# Antibody substitutions against a DUF6970 protein

The target is the DUF6970 domain-containing protein of Hanamia caeni.

Target sequence: MSANASIGAPQSITRYSFHGKTVYYLKSACCDKYNIVYDSACNLLGFPDGGFTGKGDGKMVDFHREATDGKIVWKKE

Starting Fv, with heavy (HC) and light (LC) chains each numbered sequentially: VH: QVQLQQSGPELVKPGASVKISCKASGYSSTFYIMSWVKQRPGEGPEWIGRIASYNGDTSSTGKFKDKATLTADKSSNTAYIHLSSLTSEDSAVYFCAREDLLTDDFYWGQGTTLTVSS VL: DIQMTQSPASLSASVGEAVTITCRLSENLDNNVAWYQQKQGKSPQLLVYRASNLYEGVPSRFSGSGSGTQFSLKINSLQPEDFGTYYCQHDYNNINTFGGGTKLEIK

The two are predicted to dock like this:
Amino acid sequence: MSANASIGAPQSITRYSFHGKTVYYLKSACCDKYNIVYDSACNLLGFPDGGFTGKGDGKMVDFHREATDGKIVWKKE
Amino acid sequence: QVQLQQSGPELVKPGASVKISCKASGYSSTFYIMSWVKQRPGEGPEWIGRIASYNGDTSSTGKFKDKATLTADKSSNTAYIHLSSLTSEDSAVYFCAREDLLTDDFYWGQGTTLTVSS
Amino acid sequence: DIQMTQSPASLSASVGEAVTITCRLSENLDNNVAWYQQKQGKSPQLLVYRASNLYEGVPSRFSGSGSGTQFSLKINSLQPEDFGTYYCQHDYNNINTFGGGTKLEIK
């Protein structure tokens, strides 16, 4: 996932099944940062949480309710 | 440093349309939320709506649903508000506010004065 | 519709005093209340987000608090640059609403 190098290393990456797709949730290293979801082709899908409201971009708020089969696939340290 | 530059003041007649631009310069990503705010003289700000640059998704109040159309041109790092069927009630200063989703920067434009006069 | 009632509408205070401005929501919401300062002829500037988080670069004399339906902005030891108009704002379901404002004046 080379796109995440331009915004700093995440704290963790968790793989999920979301809306019939395998996606990757990148949790940022610090509070109040946006967290990112990518698909398996490294396309940015959205920002489910983080940011000023804690609700990301406000258009992916269902992510944590509907994402399933979460498995941490990378963790800092 | 990011700066937001809005297009210049507009003087238009009732029934016309206008398009106000808001362009980011300096370092910025192309992943942002642009919000638009209306402020009439002597009044507080009124939120119009917002657009996500990366997918074009918008949110707005019902009051502005048929008045304002929000667009974003990712290649030019510019967002627009199109105001239609103008009346004197649309005379105001219009502000854009940009939240960069990758850098967490948050900036306001300088405002654009719209005057609708017969 | 979510309604915000901001009080007081205007407030006179001296440099060095502390002031508190309040914002009441018509419904119990999450804590996505922000506070803005606006100088005459300028755009609003963010002070506090998500009720109590101070935006970077904002002086520590500013603080926000509250939950549920009642939120407050406190300014300790007012400085000359703090006079202006203050607005609360909430974000709920991607719809934002501003409060009516509080004009903070000298004396």
């Amino acid at each position: 996932m080379s796109a995440n190098a331009s915004i700093g290393a995440p704290q963790s990456i968790t793989r999920y099944s979301f809306h019939g797709k395998t996606v990757y949730y990148l949790k940022s290293a610090c509070c109040d940062k946006y967290n990112i979801v990518y698909d398996s082709a490294c396309n940015l899908l959205g920002f489910p949480d983080g940011g000023f409201t804690g609700k990301g971009d406000g258009k992916m708020v269902d992510f944590h309710r509907e994402a399933t089969d979460g498995k941490i696939v990378w963790k800092k340290e | 440093q990011v700066q937001l530059q809005q297009s210049g003041p507009e003087l238009v007649k009732p029934g016309a349309s206008v398009k106000i631009s808001c362009k980011a310069s300096g370092y910025s990503s192309t992943f942002y939320i642009m919000s638009w705010v209306k402020q009439r003289p002597g009044e507080g700000p009124e939120w119009i709506g917002r657009i996500a640059s990366y997918n074009g998704d918008t949110s707005s109040t019902g009051k502005f649903k048929d008045k304002a159309t929000l667009t974003a041109d990712k290649s030019s790092n510019t967002a627009y508000i199109h105001l239609s069927s103008l009346t004197s009630e649309d005379s105001a200063v219009y502000f854009c506010a940009r939240e960069d989703l990758l850098t967490d920067d948050f900036y306001w434009g300088q405002g654009t004065t719209l005057t609708v006069s017969s | 519709d979510i309604q915000m009632t901001q009080s007081p509408a205007s407030l006179s205070a001296s440099v060095g005093e502390a002031v508190t401005i309040t914002c009441r929501l018509s419904e119990n919401l999450d804590n996505n209340v922000a506070w803005y300062q606006q100088k005459q002829g300028k755009s609003p500037q963010l002070l506090v987000y998500r009720a109590s988080n101070l935006y970077e670069g904002v002086p520590s004399r500013f603080s926000g608090s509250g939950s549920g339906t009642q939120f407050s902005l406190k300014i300790n030891s007012l400085q000359p640059e703090d006079f202006g108009t203050y607005y609360c704002q909430h974000d709920y379901n991607n719809i934002n609403t501003f409060g009516g404002g509080t004009k903070l004046e000298i004396k």

All structures and binding changes here are computer predictions, not laboratory measurements.

## LC Tyr49Arg

What does arginine do at this framework position?

Result: Predicted affinity falls sharply against the reference, initially the starting design. The tyrosine hydrogen-bonds to target Asp32 and rests against it and Phe52. Arginine could in principle pair with aspartate, but this candidate cannot be placed reliably.

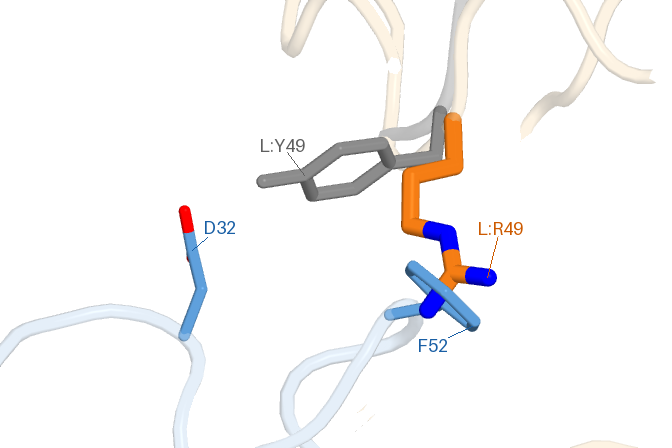
LC Tyr49Arg, overlaid on the earlier pose near target Asp32 and Phe52, with the old side chain gray, the new orange and the target blue. The close-ups each come from a single predicted structure, whose polar contacts are dashed; some don't hold up in repeat predictions, and the text doesn't count them.

## HC Leu101Asn

How does a polar residue fare here in CDR-H3?

Result: Predicted affinity falls. Leucine lies against target Tyr34 and Phe47, an aromatic surface that probably prefers hydrocarbon to an amide. The candidate's position is uncertain.

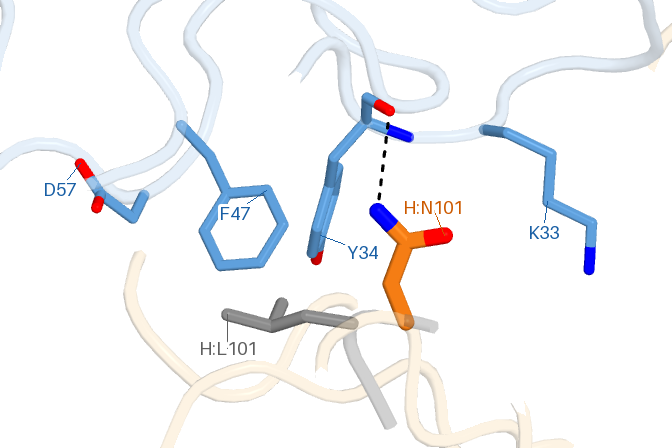
HC Leu101Asn near target Tyr34 and Phe47.

## LC Tyr49His

Can another ring stand in for tyrosine?

Result: Predicted affinity falls, and no dependable pose emerges. The shorter histidine may be unable to bond with target Asp32 while covering Phe52.

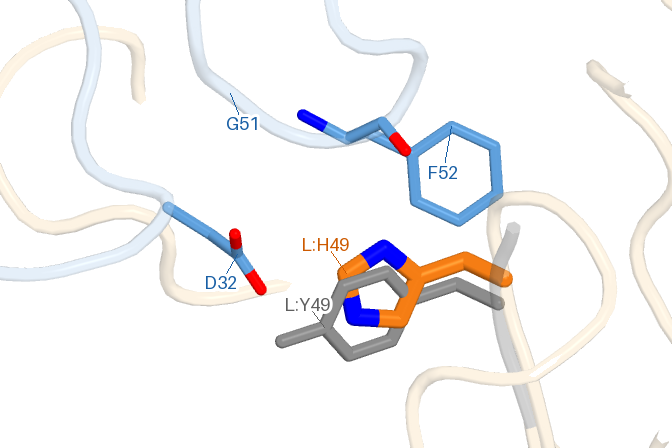
LC Tyr49His near target Asp32 and Phe52.

## HC Asp104Asn

What follows from removing this CDR-H3 charge?

Result: Predicted affinity rises, making this the reference. Aspartate forms a salt bridge with target Lys33. Asparagine still touches Lys33, adds contact with Tyr34 and hydrogen-bonds to the Asp32 backbone. A neutral group may sit more comfortably near that acidic residue.

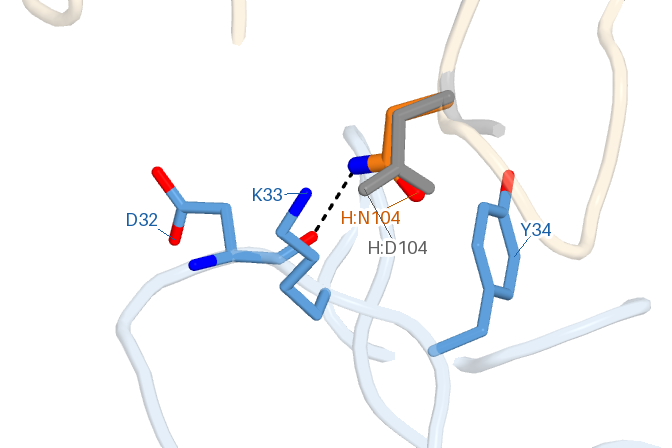
HC Asp104Asn with target Asp32, Lys33 and Tyr34.

## LC Tyr49Glu

What about an acid at this site?

Result: Predicted affinity drops steeply, with no trustworthy pose. Glutamate offers target Phe52 no ring and may repel Asp32. All three replacements suggest that tyrosine's ring and hydroxyl together suit this spot.

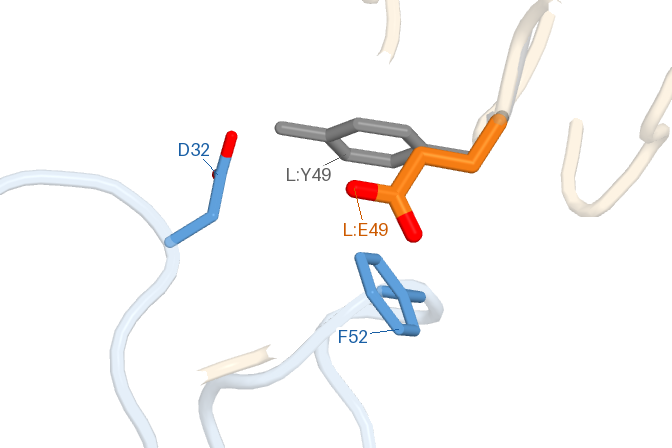
LC Tyr49Glu, overlaid on the earlier pose near target Asp32 and Phe52.

## HC Arg50Gly

What happens without this CDR-H2 side chain?

Result: Predicted affinity falls. Arginine hydrogen-bonds to the backbone of target Asp57, while glycine makes no lasting contact. The missing bond is a plausible cause.

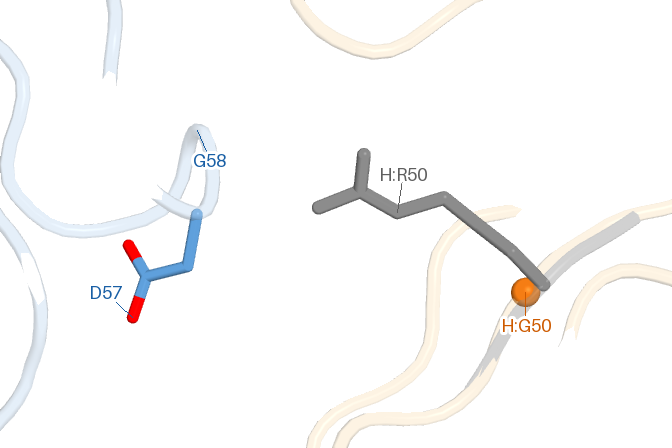
HC Arg50Gly near target Asp57 and Gly58.

## LC Arg50Pro

How does proline behave in CDR-L2?

Result: The fall in predicted affinity is large. Arginine forms a salt bridge with target Asp32, hydrogen-bonds to the Gly51 and Phe52 backbone, and touches Thr53. Proline has neither charge nor hydrogen-bond donors and may distort the loop, though the candidate's pose is unresolved.

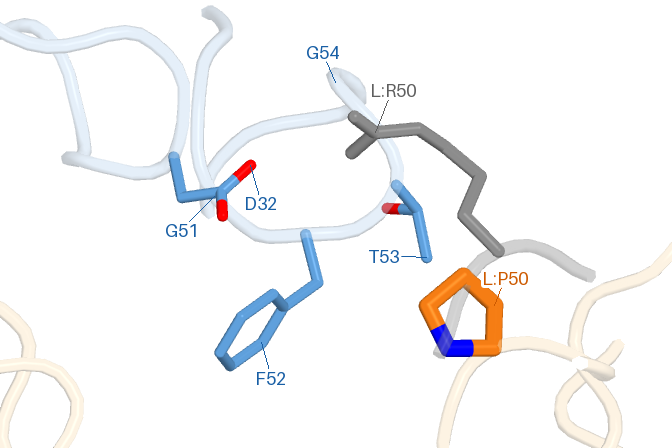
LC Arg50Pro near target Asp32, Gly51, Phe52 and Thr53.

## HC Ser28Thr, Thr58Ile, Leu102Ile and LC Tyr55Phe

What do these four CDR substitutions do together?

Result: Predicted affinity rises, and all four enter the reference. HC Ile102 keeps leucine's contact with target Phe47 and adds Ile7, while LC Phe55 stays against target Phe52. HC position 28 remains out of contact, and HC position 58 loses a backbone hydrogen bond to target Lys59.

Elsewhere, HC Tyr54, HC Asn104 and LC Leu46 lose packing against target Asp57, Tyr34 and Phe52, respectively. Better hydrophobic fit may outweigh these losses, but no single substitution can be credited.

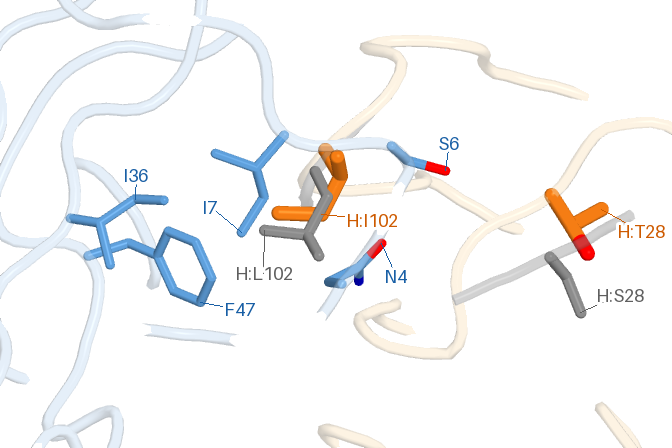
HC Leu102Ile and Ser28Thr with target Ile7, Ile36 and Phe47.

## HC Tyr54Gly

How much does this CDR-H2 ring matter?

Result: Predicted affinity falls a long way. Tyrosine lies against target Phe47 and hydrogen-bonds to Asp57. Glycine can supply neither interaction, which may be why no clear pose is found.

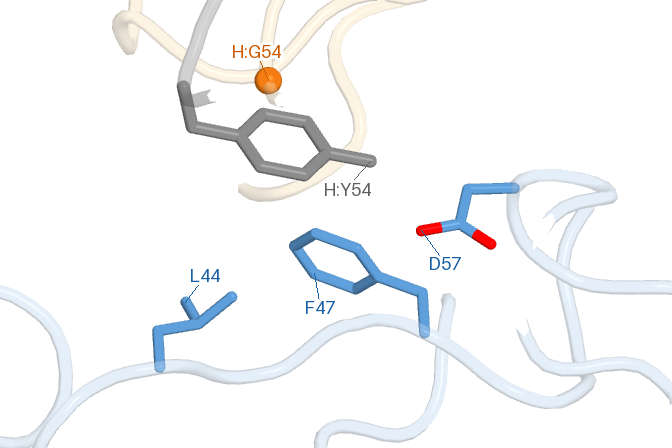
HC Tyr54Gly near target Leu44, Phe47 and Asp57.

## HC Phe31Glu

How does a charge fare in CDR-H1?

Result: Predicted affinity falls. Phenylalanine rests on target Leu44, whereas glutamate only grazes Leu44 and Phe47. This oily patch probably suits a carboxylate poorly, even though HC Tyr54 and Asn104 recover their lost packing.

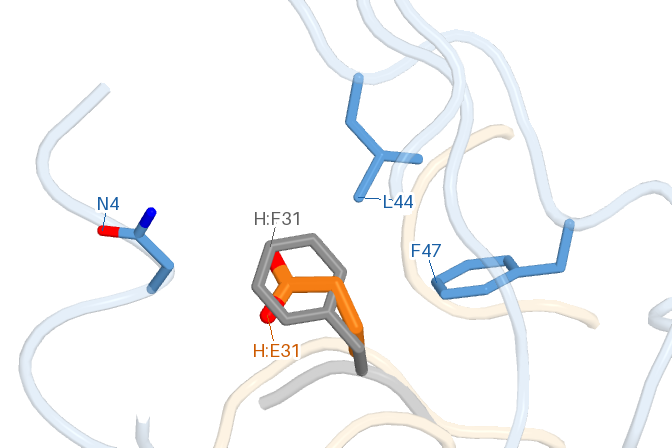
HC Phe31Glu near target Leu44 and Phe47.

## HC Phe106Tyr

Does adding a hydroxyl in CDR-H3 change anything?

Result: Predicted affinity holds about steady, so the reference stays. Either ring meets target Phe52, and LC Leu46 regains contact with that residue. The hydroxyl finds no bonding partner on the target.

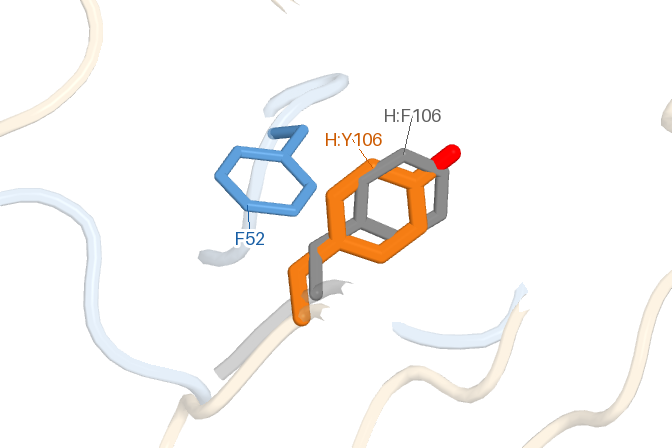
HC Phe106Tyr beside target Phe52.

## HC Asp100Asn, Leu101Val, Ile102Thr and LC Asn94Thr

What comes of changing CDR-H3 and CDR-L3 at once?

Result: Predicted affinity falls sharply. HC Thr102 gives up isoleucine's contacts with target Ile7 and Phe47 and merely brushes Lys33. LC Thr94 still touches target Gly58 but loses the hydrogen bond to its backbone. HC Val101 retains target Tyr34 and Phe47, and HC position 100 stays out of contact. Any of the four could contribute.

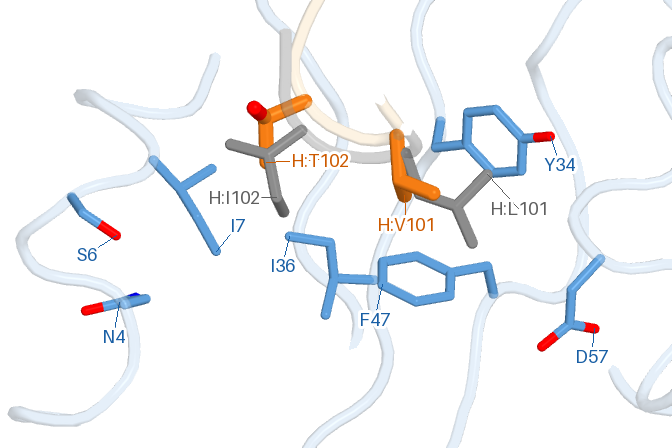
HC Leu101Val and Ile102Thr near target Ile7, Tyr34 and Phe47.

## HC Asp100Gln

What does glutamine alone do at this CDR-H3 site?

Result: A large fall in predicted affinity follows. Neither side chain keeps contact with the target, and LC Leu46 even regains target Phe52, so the contacts offer no explanation. Aspartate may help shape the loop, which could also bear on the previous candidate.

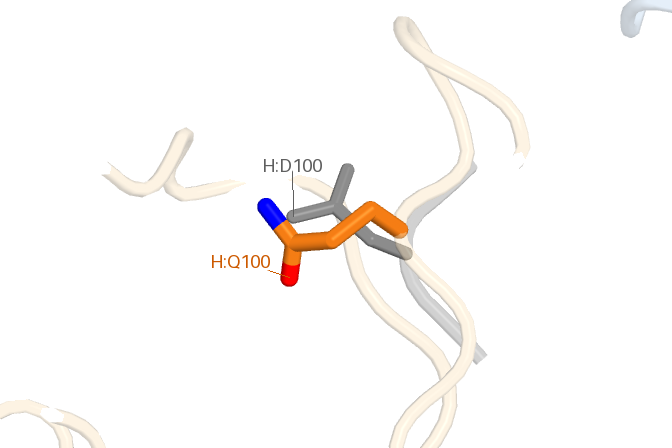
HC Asp100Gln, with no target residue close enough to draw.

## HC Ala52Ile

What does extra bulk do in CDR-H2?

Result: Predicted affinity rises, and the candidate becomes the reference. Alanine makes no lasting contact, but isoleucine reaches target Asp57 and Lys59, perhaps filling a gap beside their carbon atoms. HC Tyr54 also gains target Gly46, and HC Asn104 regains target Tyr34.

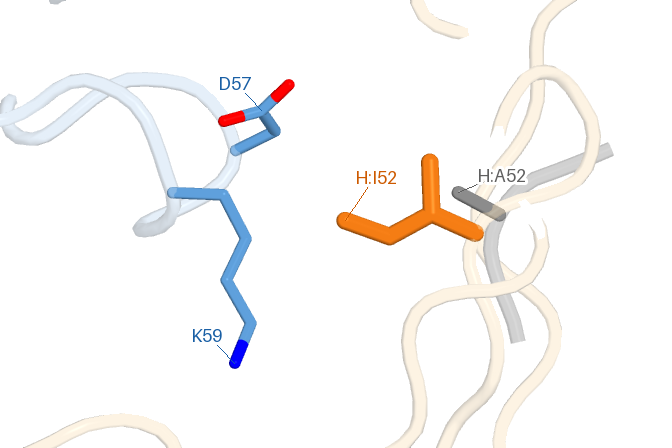
HC Ala52Ile with target Asp57 and Lys59.

## HC Asn104Met

How does a longer, nonpolar side chain compare?

Result: Predicted affinity rises, and methionine is carried forward. Asparagine's hydrogen bonds to the backbone of target Asp32 and Tyr34 go, but methionine touches Asp32, Lys33, Tyr34, Gly51 and Phe52. Broad packing seems worth more here than polar bonds. LC Leu46 also returns to target Phe52, while HC Tyr54 leaves target Gly46.

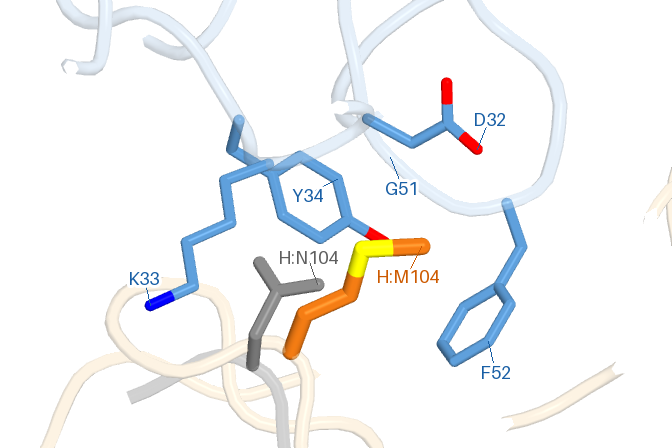
HC Asn104Met among target Asp32, Lys33, Tyr34, Gly51 and Phe52.

## HC Ile33Asn

What does an amide do at this CDR-H1 position?

Result: Predicted affinity drops heavily. Isoleucine sits against target Asp57, while asparagine only skims Tyr34. HC Tyr54 picks up target Gly46, but HC Arg50 loses its bond to the target Asp57 backbone and moves away from Lys59. Isoleucine may therefore help hold its neighbour in place.

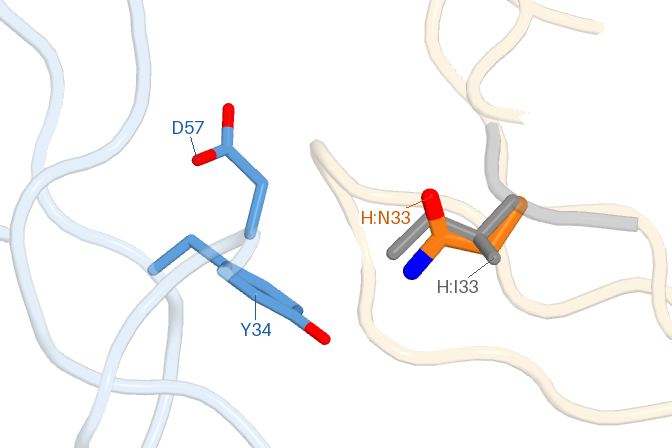
HC Ile33Asn near target Tyr34 and Asp57.

## HC Arg50Ala

How does alanine compare with arginine here?

Result: Predicted affinity falls. Alanine removes a positive charge near target Lys59, and HC Ser59 and Tyr54 gain a hydrogen bond to that lysine and contact with target Gly46, respectively. Yet, like glycine, it loses the bond to the target Asp57 backbone, which apparently matters more.

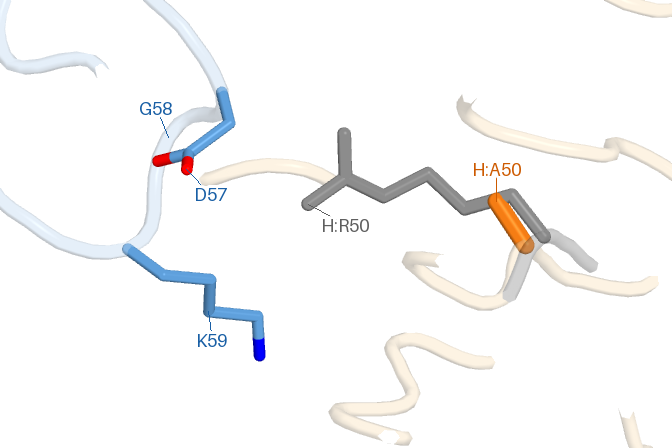
HC Arg50Ala near target Asp57, Gly58 and Lys59.

## What the predictions favor

The best design is the HC Asn104Met candidate, with a confidently modelled interface and predicted affinity far above the start. It carries HC Ser28Thr, Ala52Ile, Thr58Ile, Leu102Ile and Asp104Met, plus LC Tyr55Phe.

Final sequence: VH: QVQLQQSGPELVKPGASVKISCKASGYTSTFYIMSWVKQRPGEGPEWIGRIISYNGDISSTGKFKDKATLTADKSSNTAYIHLSSLTSEDSAVYFCAREDLITMDFYWGQGTTLTVSS VL: DIQMTQSPASLSASVGEAVTITCRLSENLDNNVAWYQQKQGKSPQLLVYRASNLFEGVPSRFSGSGSGTQFSLKINSLQPEDFGTYYCQHDYNNINTFGGGTKLEIK

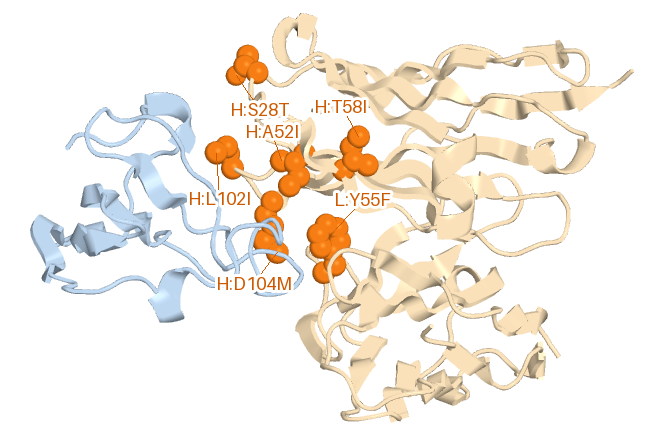
The final complex, with the target pale blue, the binder pale orange and changed side chains as orange spheres.

The predictions favor hydrophobic cover over target Tyr34, Leu44, Phe47 and Phe52, supplied by HC Phe31, Leu101, Ile102 and Met104 and an aromatic ring at HC position 106. Beside target Asp57, they favor branched hydrocarbon at HC positions 33 and 52.

Polar groups appear to serve best where they have specific partners. LC Tyr49 and Arg50 bond with target Asp32, and HC Arg50 and Tyr54 with target Asp57. A salt bridge to target Lys33 is dispensable.

The predictions argue against shortening or replacing those four bonding side chains, putting polar residues at HC positions 31, 33 or 101, and changing HC Asp100, even though it makes no steady target contact.